Researcher: Which surface of the target does this antibody Fv cover?

Modeller: It covers a patch of strands and neighbouring loops on a DUF2147 domain-containing protein from Flavobacteriaceae, where aromatic and aliphatic side chains lie among charged and polar ones. Structures and outcomes alike are computed rather than measured, with each effect drawn from comparing predicted interfaces.

Researcher: Here is the target sequence: MKQLLLTFLCLITLISCAQNNDEIVGTWTVKNQYYEAEYEVVEYKGKFFGKIHYYNDGKNEYKGNNEKKDYFLTDVEKKGKKYINGKMYLPGGSYYEVIFTLKNKDKLEALMTVEGQPYKETWKRKKKK

And here is the starting design: VH: QVQLQHSGGGLEQPGGSLRISCAASGFTYYTYADSWVRQAPGKGLQWVSTISANGDDTHYADSVRGRFTVSRDTSKNMVYLQMNSLRVEDTALYYCVKKYLVRPFWGQGTLVTVSS VL: DIQMTQSPATLSVSPGETVTLSCRASQSVEIFLAWYRHKAGQAPMILVSGASYRRSGAPARFSGSGYGTEFTLTITSLQSEDFAVYYCLQEDELPPTFGQGTKVEVK

Predicted starting complex, target first:
């Protein structure tokens, strides 16, 4: 009884620790020369996906619907210290390949391939109040 | 396929003002980030100013901050550089550079001469 | 600001030669470095971006390499249009900054 209960508690604790969110998960803000936005990265079945909360490039403004599973960023996989194989979709269904690197807990670097060339932008973690 | 056309250059006195502009024609689907780059006689290329595609962020070289103002008219794909309190060292060929992600487009430049 | 230093300042060469131009950054710019050719009376022409990515429209005789603080542009078999001034440009941080230029002139 005591030994089985301790084993069960360890399994519950391991399950709770294994359910900790990956550091890429969360809400990220972007402000650069082209646009400003707020994205949410979530995990699903071992991969990572991104939703748009807000986007504005001066010509187009979009406020996302958090109730929908409309992902602009799909299929990101963690491999070592990088997050690879991501697809960042544009309106019309084409996409850029993207790789992420956490520079620190609050700074995520997105490296995209645009027309065969590298393009980098920085995503900053939005802090909860 | 993007063509850039400069206008507004010329001769001005120190302390005077001048506005130069750059227009895009051809493919204009994207909202570009706009920069001004200048080359003084006998000198290299120098970045002057950048305005973000949405118009909210402007950046200036220290040598022009407080004297020059970059602005844009997105509906016309125009960028402007208002140059106030002109100095002789502002004499240069001024290029506009329109950029979307990895694609820069350079204009042919407009000459600004500042002399007594 | 990131200072970009080019060498040599001037290079006197004959058509058909192979040359290598150098660019050094005051701090790492990773791969976010571009090379331009600037001929008098024309707008600067981008040749290479991302340190080594030859741009569409740039002749195959141009190649770039480097990472961090040290970069090179190699021009094989110089043509008449290659006698010009070459600039490196870092775009890793604002403000973007140019090197002073390397003038390539006919011997």
């Amino acid at each position: 009884m005591k030994q089985l209960l301790l084993t069960f508690l360890c399994l519950i604790t391991l399950i709770s620790c294994a359910q900790n969110n990956d550091e890429i998960v969360g809400t990220w803000t972007v402000k650069n020369q082209y646009y400003e936005a707020e994205y949410e990265v979530v995990e699903y079945k071992g991969k990572f996906f991104g939703k748009i909360h807000y986007y504005n490039d001066g010509k187009n403004e979009y406020k996302g619907n958090n109730e929908k599973k409309d992902y602009f960023l799909t299929d990101v996989e963690k491999k070592g210290k990088k997050y690879i194989n991501g697809k960042m979709y544009l309106p019309g269904g084409s996409y850029y390949e993207v790789i992420f690197t956490l520079k620190n807990k609050d700074k995520l670097e997105a490296l995209m391939t645009v027309e065969g060339q590298p393009y980098k932008e920085t995503w900053k973690r939005k802090k909860k109040k | 396929q993007v063509q850039l056309q400069h206008s507004g250059g010329g001769l001005e006195q120190p302390g005077g003002s001048l506005r130069i502009s750059c227009a895009a024609s051809g493919f204009t689907y994207y909202t570009y980030a706009d920069s001004w780059v200048r080359q003084a006689p006998g000198k290299g290329l120098q970045w002057v100013s950048t305005i973000s595609a949405n118009g909210d962020d402007t950046h200036y070289a220290d040598s022009v901050r407080g004297r020059f103002t970059v602005s844009r008219d997105t509906s016309k794909n125009m960028v402007y550089l208002q140059m106030n309190s002109l100095r002789v060292e502002d004499t240069a060929l001024y290029y506009c550079v329109k950029k979307y992600l990895v694609r820069p487009f350079w204009g042919q430049g407009t000459l600004v001469t500042v002399s007594s | 600001d990131i200072q970009m230093t080019q060498s040599p300042a001037t290079l006197s060469v004959s058509p058909g030669e192979t040359v290598t131009l150098s660019c050094r950054a005051s701090q790492s710019v990773e791969i976010f470095l571009a090379w331009y050719r600037h001929k008098a009376g024309q707008a600067p022409m981008i040749l290479v971006s991302g340190a080594s990515y030859r741009r569409s429209g740039a002749p195959a005789r141009f190649s770039g390499s480097g990472y961090g603080t040290e970069f090179t542009l190699t021009i094989t078999s110089l043509q008449s249009e290659d006698f010009a001034v070459y600039y490196c440009l870092q775009e890793d941080e604002l403000p973007p900054t140019f090197g002073q230029g390397t003038k390539v002139e006919v011997k």

Numbering runs sequentially along each chain, without an antibody scheme. Binder residues are marked heavy or light, and the others are the target's. In the first trial, is heavy R103S bad news for binding?

Modeller: No, the prediction is neutral. Heavy R103, in CDR-H3, rests against the target's E115 and forms a salt bridge with it, while serine offers a hydrogen bond instead. Light-chain contacts with L111, G116 and Q117 also drop away, with little net effect. The positive charge seems dispensable here, and the starting design remains the current lead.

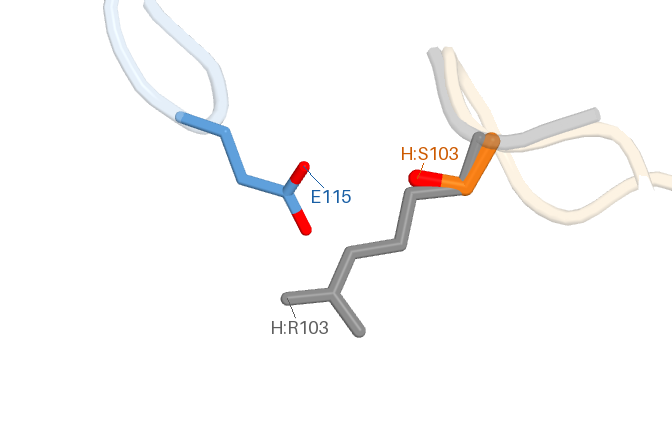
Heavy R103S beside target E115, with the old side chain gray, the new one orange and the target blue. These views use one predicted model apiece and draw its polar contacts as dashes; a bond that most other predictions lack is treated as absent in the text.

Researcher: Tell me plainly whether light E30N helps or harms binding.

Modeller: It harms predicted binding, so the swap is dropped. Light E30, in CDR-L1, forms a salt bridge with K120 but also lies near the like-charged E109. Asparagine removes the charge behind both attraction and repulsion. Its placement is uncertain, so I can only infer that the attraction matters more.

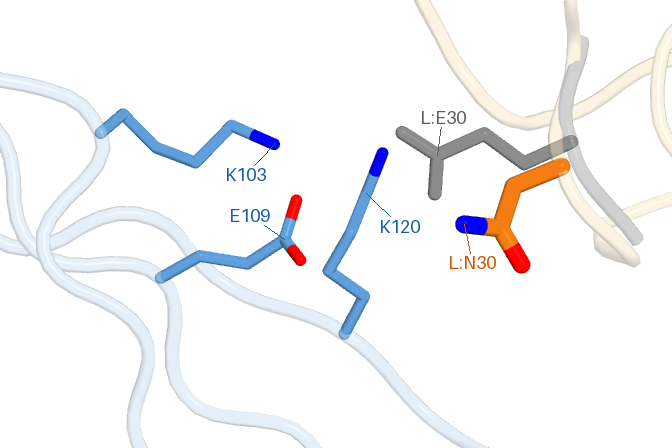
Light E30N with target K103, E109 and K120.

Researcher: Is binding lost with heavy A33V + light F32D?

Modeller: No, a gain is predicted, and this becomes the current lead. In CDR-H1, heavy V33 keeps alanine's contacts with Q33 and Y34 while bringing more nonpolar surface. In CDR-L1, light F32 lies against L111, P118 and K120, whereas aspartate finds no stable partner.

Elsewhere, heavy Y100 gains contact with Y34 and heavy V102 with E115, and light R55 leaves Q117 to hydrogen-bond with the E115 backbone. Light E30 is no longer close to E109, and light D92 loses its salt bridge to K120. Fuller packing around Y34 may explain the gain, but neither swap can take the credit alone.

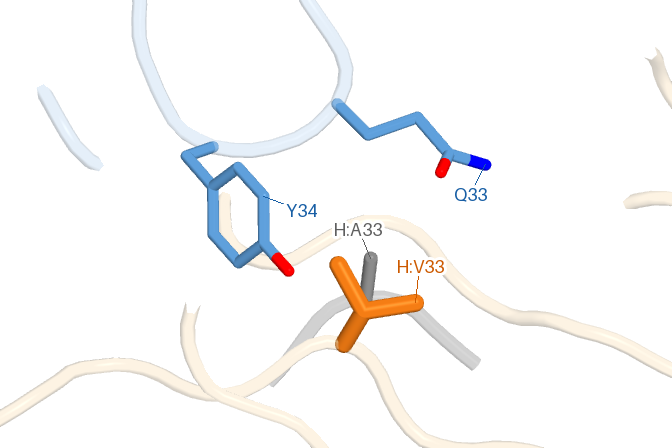
Heavy A33V with target Q33 and Y34.

Researcher: Frankly, is heavy A53N + heavy R103H bad news?

Modeller: Yes, modelled binding suffers badly, and the current lead stands. Heavy A53, in CDR-H2, makes a backbone-to-backbone hydrogen bond with Q33 and sits against Y34, while heavy R103 pairs with E115. Neither replacement can be placed reliably. A polar amide may be a poor neighbour for the Y34 ring, though the histidine could also be responsible.

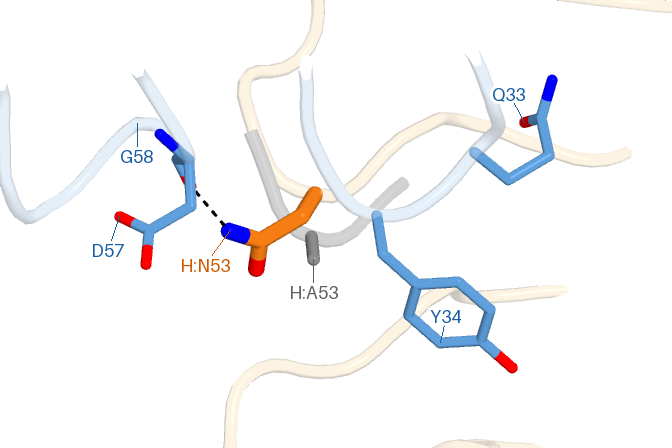
Heavy A53N with target Q33, Y34, D57 and G58.

Researcher: Does heavy T28D + heavy T50I + heavy R103N help or harm?

Modeller: Neither, really, by the prediction, so none is kept. At heavy 28, in CDR-H1, a backbone hydrogen bond to the target's K59 gives way to a salt bridge. Heavy 50, in CDR-H2, only grazes Q33 as either threonine or isoleucine. Heavy N103 hydrogen-bonds to E115 in place of the salt bridge, much as serine does. Heavy V102 loses E115, and light R55 shifts its hydrogen bond from E115 to Q117. These changes may cancel, or each may matter little.

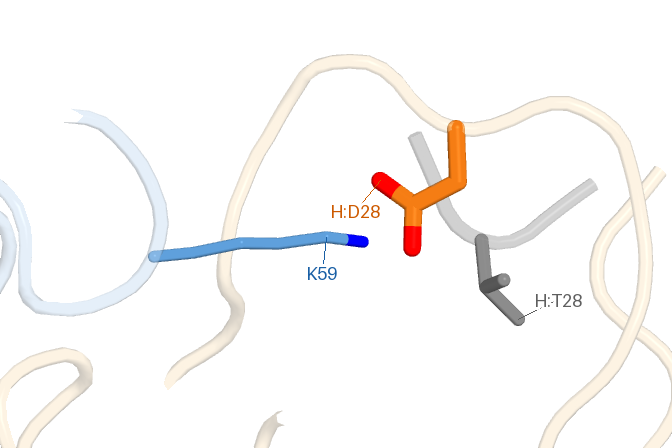
Heavy T28D with target K59.

Researcher: Do we lose binding with heavy T31K + heavy A53V + light D32F?

Modeller: No, computed binding improves, and all three swaps enter the current lead. Heavy T31, in CDR-H1, only brushes Y34, D57 and K59. The longer, positive lysine lies along the target's D57, forms a salt bridge with it and hydrogen-bonds to Y55. Heavy V53 keeps the backbone bond to Q33 and the contact with Y34. Light 32 returns to phenylalanine, regaining L111 and K120.

Heavy Y30 also meets K59, heavy K99 makes a backbone hydrogen bond to Y34, and light E30 pairs with K103. Against that, heavy N54 loses the target's D57, light Y53 loses G116 and light R55 loses its bond to E115. Both charge pairing and nonpolar packing plausibly contribute, but this trial cannot separate them.

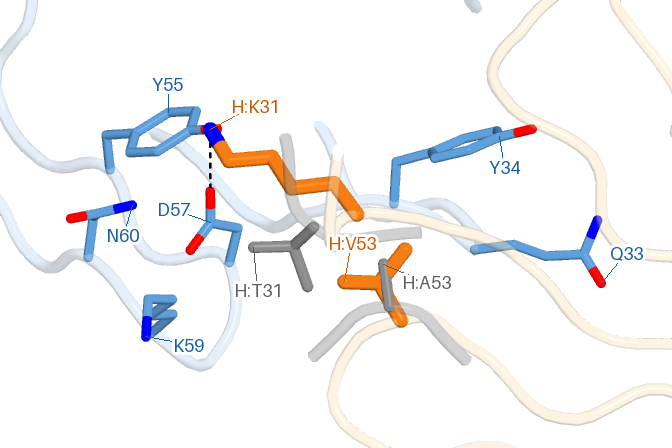
Heavy T31K + heavy A53V with target Q33, Y34, Y55, D57, K59 and N60.

Researcher: Does heavy K99Q + light G50E spell trouble for binding?

Modeller: Yes, predicted binding falls steeply, and the pair is discarded. Heavy K99, in CDR-H3, supplies that backbone bond to Y34, and light G50, in CDR-L2, just skims P118. Neither new residue has a dependable position, so the contacts don't settle the cause. One possibility is that a charged side chain fits poorly where glycine has none.

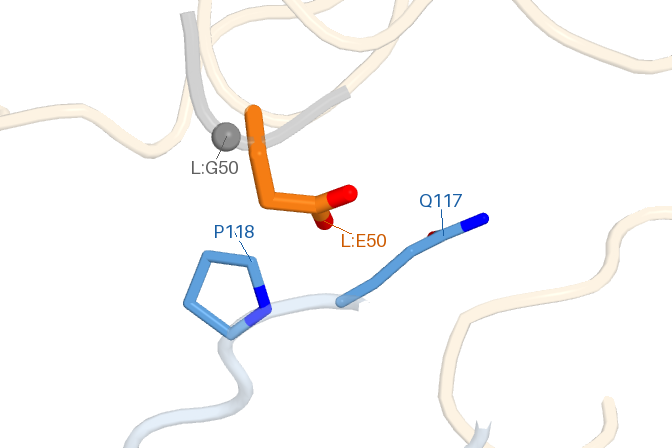
Light G50E with target Q117 and P118.

Researcher: Put plainly, does heavy Y30L + heavy V102P + light Y53W help or harm?

Modeller: It harms, severely in the model, so the current lead is unchanged. Heavy Y30 in CDR-H1 leans on K59, light Y53 in CDR-L2 on P118, and heavy V102 in CDR-H3 on V114, E115, Q117 and Y119. Where the replacements sit is unresolved. Proline restricts the backbone and could distort a well-connected loop, but any of the three might contribute.

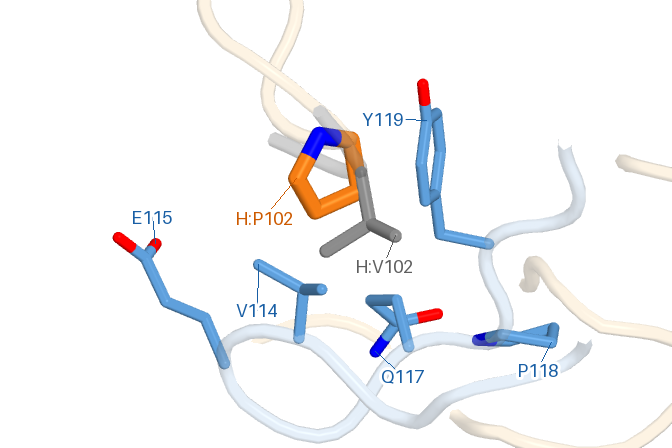
Heavy V102P with target V114, E115, Q117, P118 and Y119.

Researcher: Is binding lost with heavy D56R?

Modeller: No, it's predicted to be preserved, though the swap isn't adopted. Heavy D56, in CDR-H2, has no lasting target contact in the current lead, and arginine scarcely reaches E36. Reversing the charge near a glutamate looks attractive, but so faint a contact probably adds little.

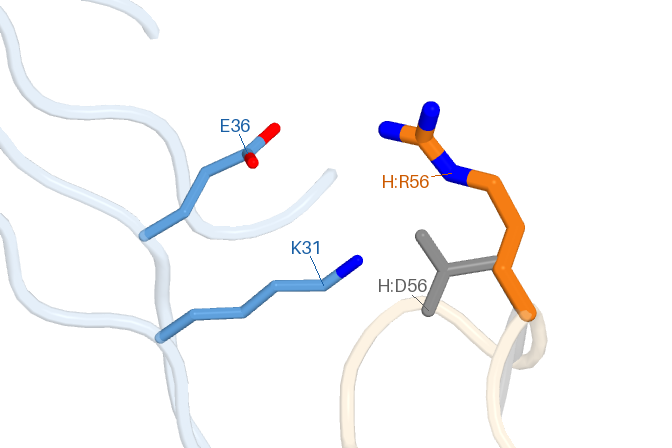
Heavy D56R with target K31 and E36.

Researcher: Honestly, is light L94M bad news?

Modeller: Yes, expected binding suffers, and leucine stays. Light L94, in CDR-L3, nestles against Q33, while methionine hardly touches it. Both are nonpolar, so leucine's branched shape may fit better than a flexible, unbranched chain.

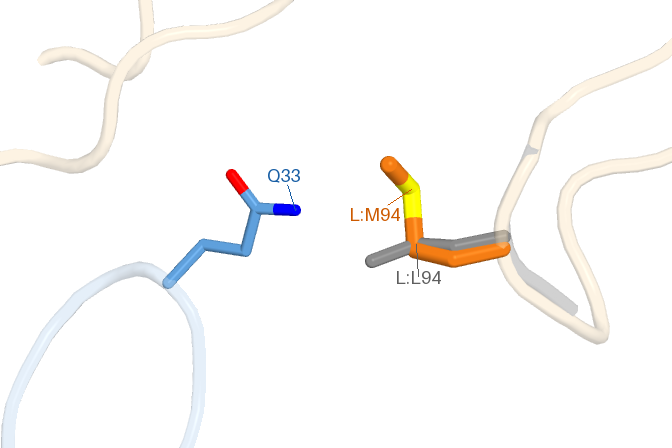
Light L94M with target Q33.

Researcher: And light L94Y at the same position, help or harm?

Modeller: Harm, by a large predicted margin, so leucine stays again. Tyrosine keeps the contact with Q33 and adds a hydrogen bond to it. Heavy H59 also bonds to Q33 and light Y53 regains G116, while heavy Y30 loses the target's K59. These contacts don't explain so large a drop, and they show that extra hydrogen bonds need not improve a design.

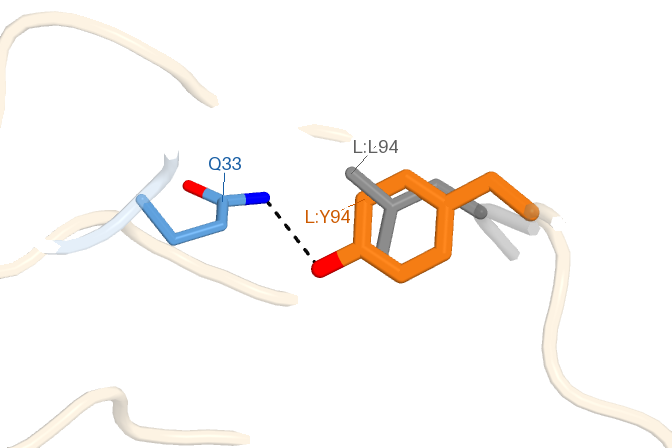
Light L94Y with target Q33.

Researcher: Does light Y53I cost us binding?

Modeller: No, binding is predicted to rise, and this becomes the current lead. Tyrosine at this CDR-L2 position rests on P118, whereas isoleucine settles against the neighbouring Q117. A compact, branched side chain may suit this stretch of strand better than a broad ring. As the only swap in the trial, it earns the credit.

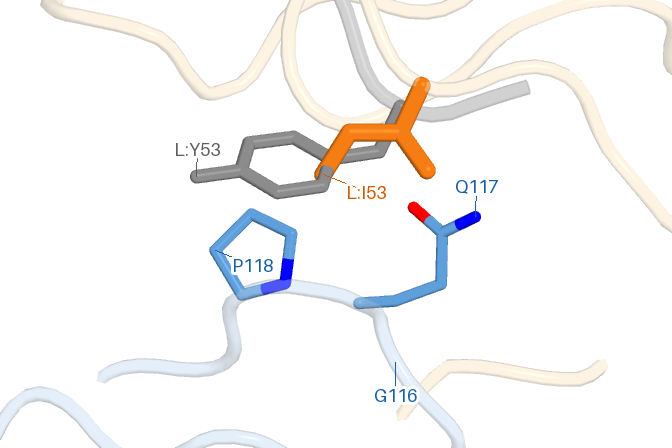
Light Y53I with target G116, Q117 and P118.

Researcher: Is light G50V bad news for binding?

Modeller: Yes, computed binding suffers greatly, so glycine is retained. Light G50 only skims Q117 and P118. Valine presses on P118, and light F32 loses its own contact with that proline. I infer that a side chain here crowds the interface, which would also fit the trial containing light G50E.

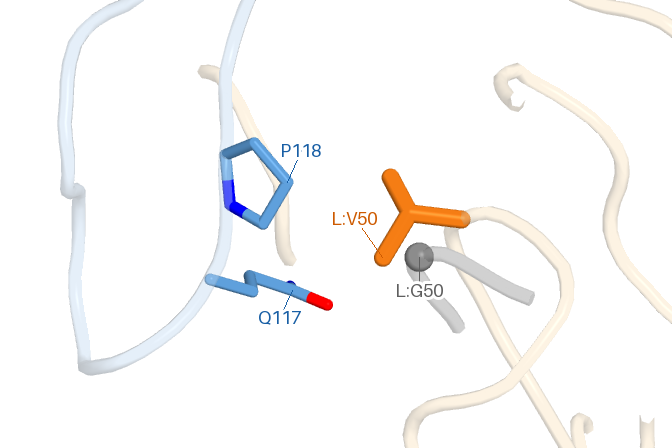
Light G50V with target Q117 and P118.

Researcher: Tell me whether heavy T50S helps or harms.

Modeller: Neither, as modelled, and the current lead holds. Threonine makes only glancing contact with Q33, and serine forms a hydrogen bond to it. That bond may simply replace one to water. Together with the neutral trial containing heavy T50I, this suggests a tolerant position.

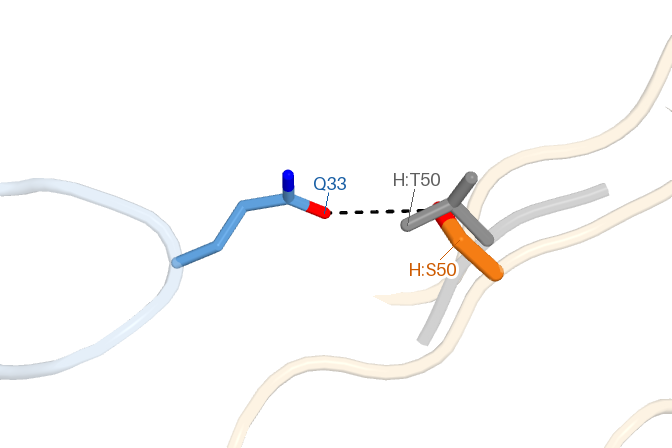
Heavy T50S with target Q33.

Researcher: Which design comes out best overall?

Modeller: The one carrying heavy T31K + heavy A33V + heavy A53V + light Y53I, with light F32 restored. Its predicted binding is far better than the start's, and its modelled interface is moderately confident. Its sequence is: VH: QVQLQHSGGGLEQPGGSLRISCAASGFTYYKYVDSWVRQAPGKGLQWVSTISVNGDDTHYADSVRGRFTVSRDTSKNMVYLQMNSLRVEDTALYYCVKKYLVRPFWGQGTLVTVSS VL: DIQMTQSPATLSVSPGETVTLSCRASQSVEIFLAWYRHKAGQAPMILVSGASIRRSGAPARFSGSGYGTEFTLTITSLQSEDFAVYYCLQEDELPPTFGQGTKVEVK

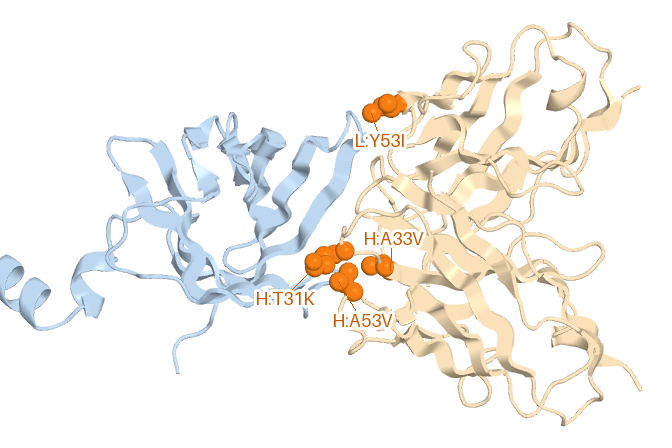
The whole final complex, with the target pale blue, the binder pale orange and side chains that differ from the start as orange spheres.

Researcher: So what does this target want from a binder?

Modeller: The predictions favor nonpolar packing on two patches. Around Q33 and Y34, that means valines at heavy 33 and 53, although their gains come only in combinations, and leucine at light 94. Heavy V53, K99 and L101 add backbone hydrogen bonds there. Heavy L101 also reaches the second patch, from L111 to K120, where the favored partners are branched heavy V102 and light I53, alongside aromatic light F32.

Around those patches, they favor an acidic light 30 facing K103 and K120, and possibly lysine at heavy 31 against the target's D57, though the final model shows packing there without the salt bridge. Heavy 50 and 56 look tolerant, and heavy 103 accepts serine or asparagine.

They argue against adding bulk at light 50, putting methionine or tyrosine at light 94, or neutralizing light E30. Heavy A53N, K99Q and V102P, like the swaps that accompany them, deserve caution, though they fare badly only in company.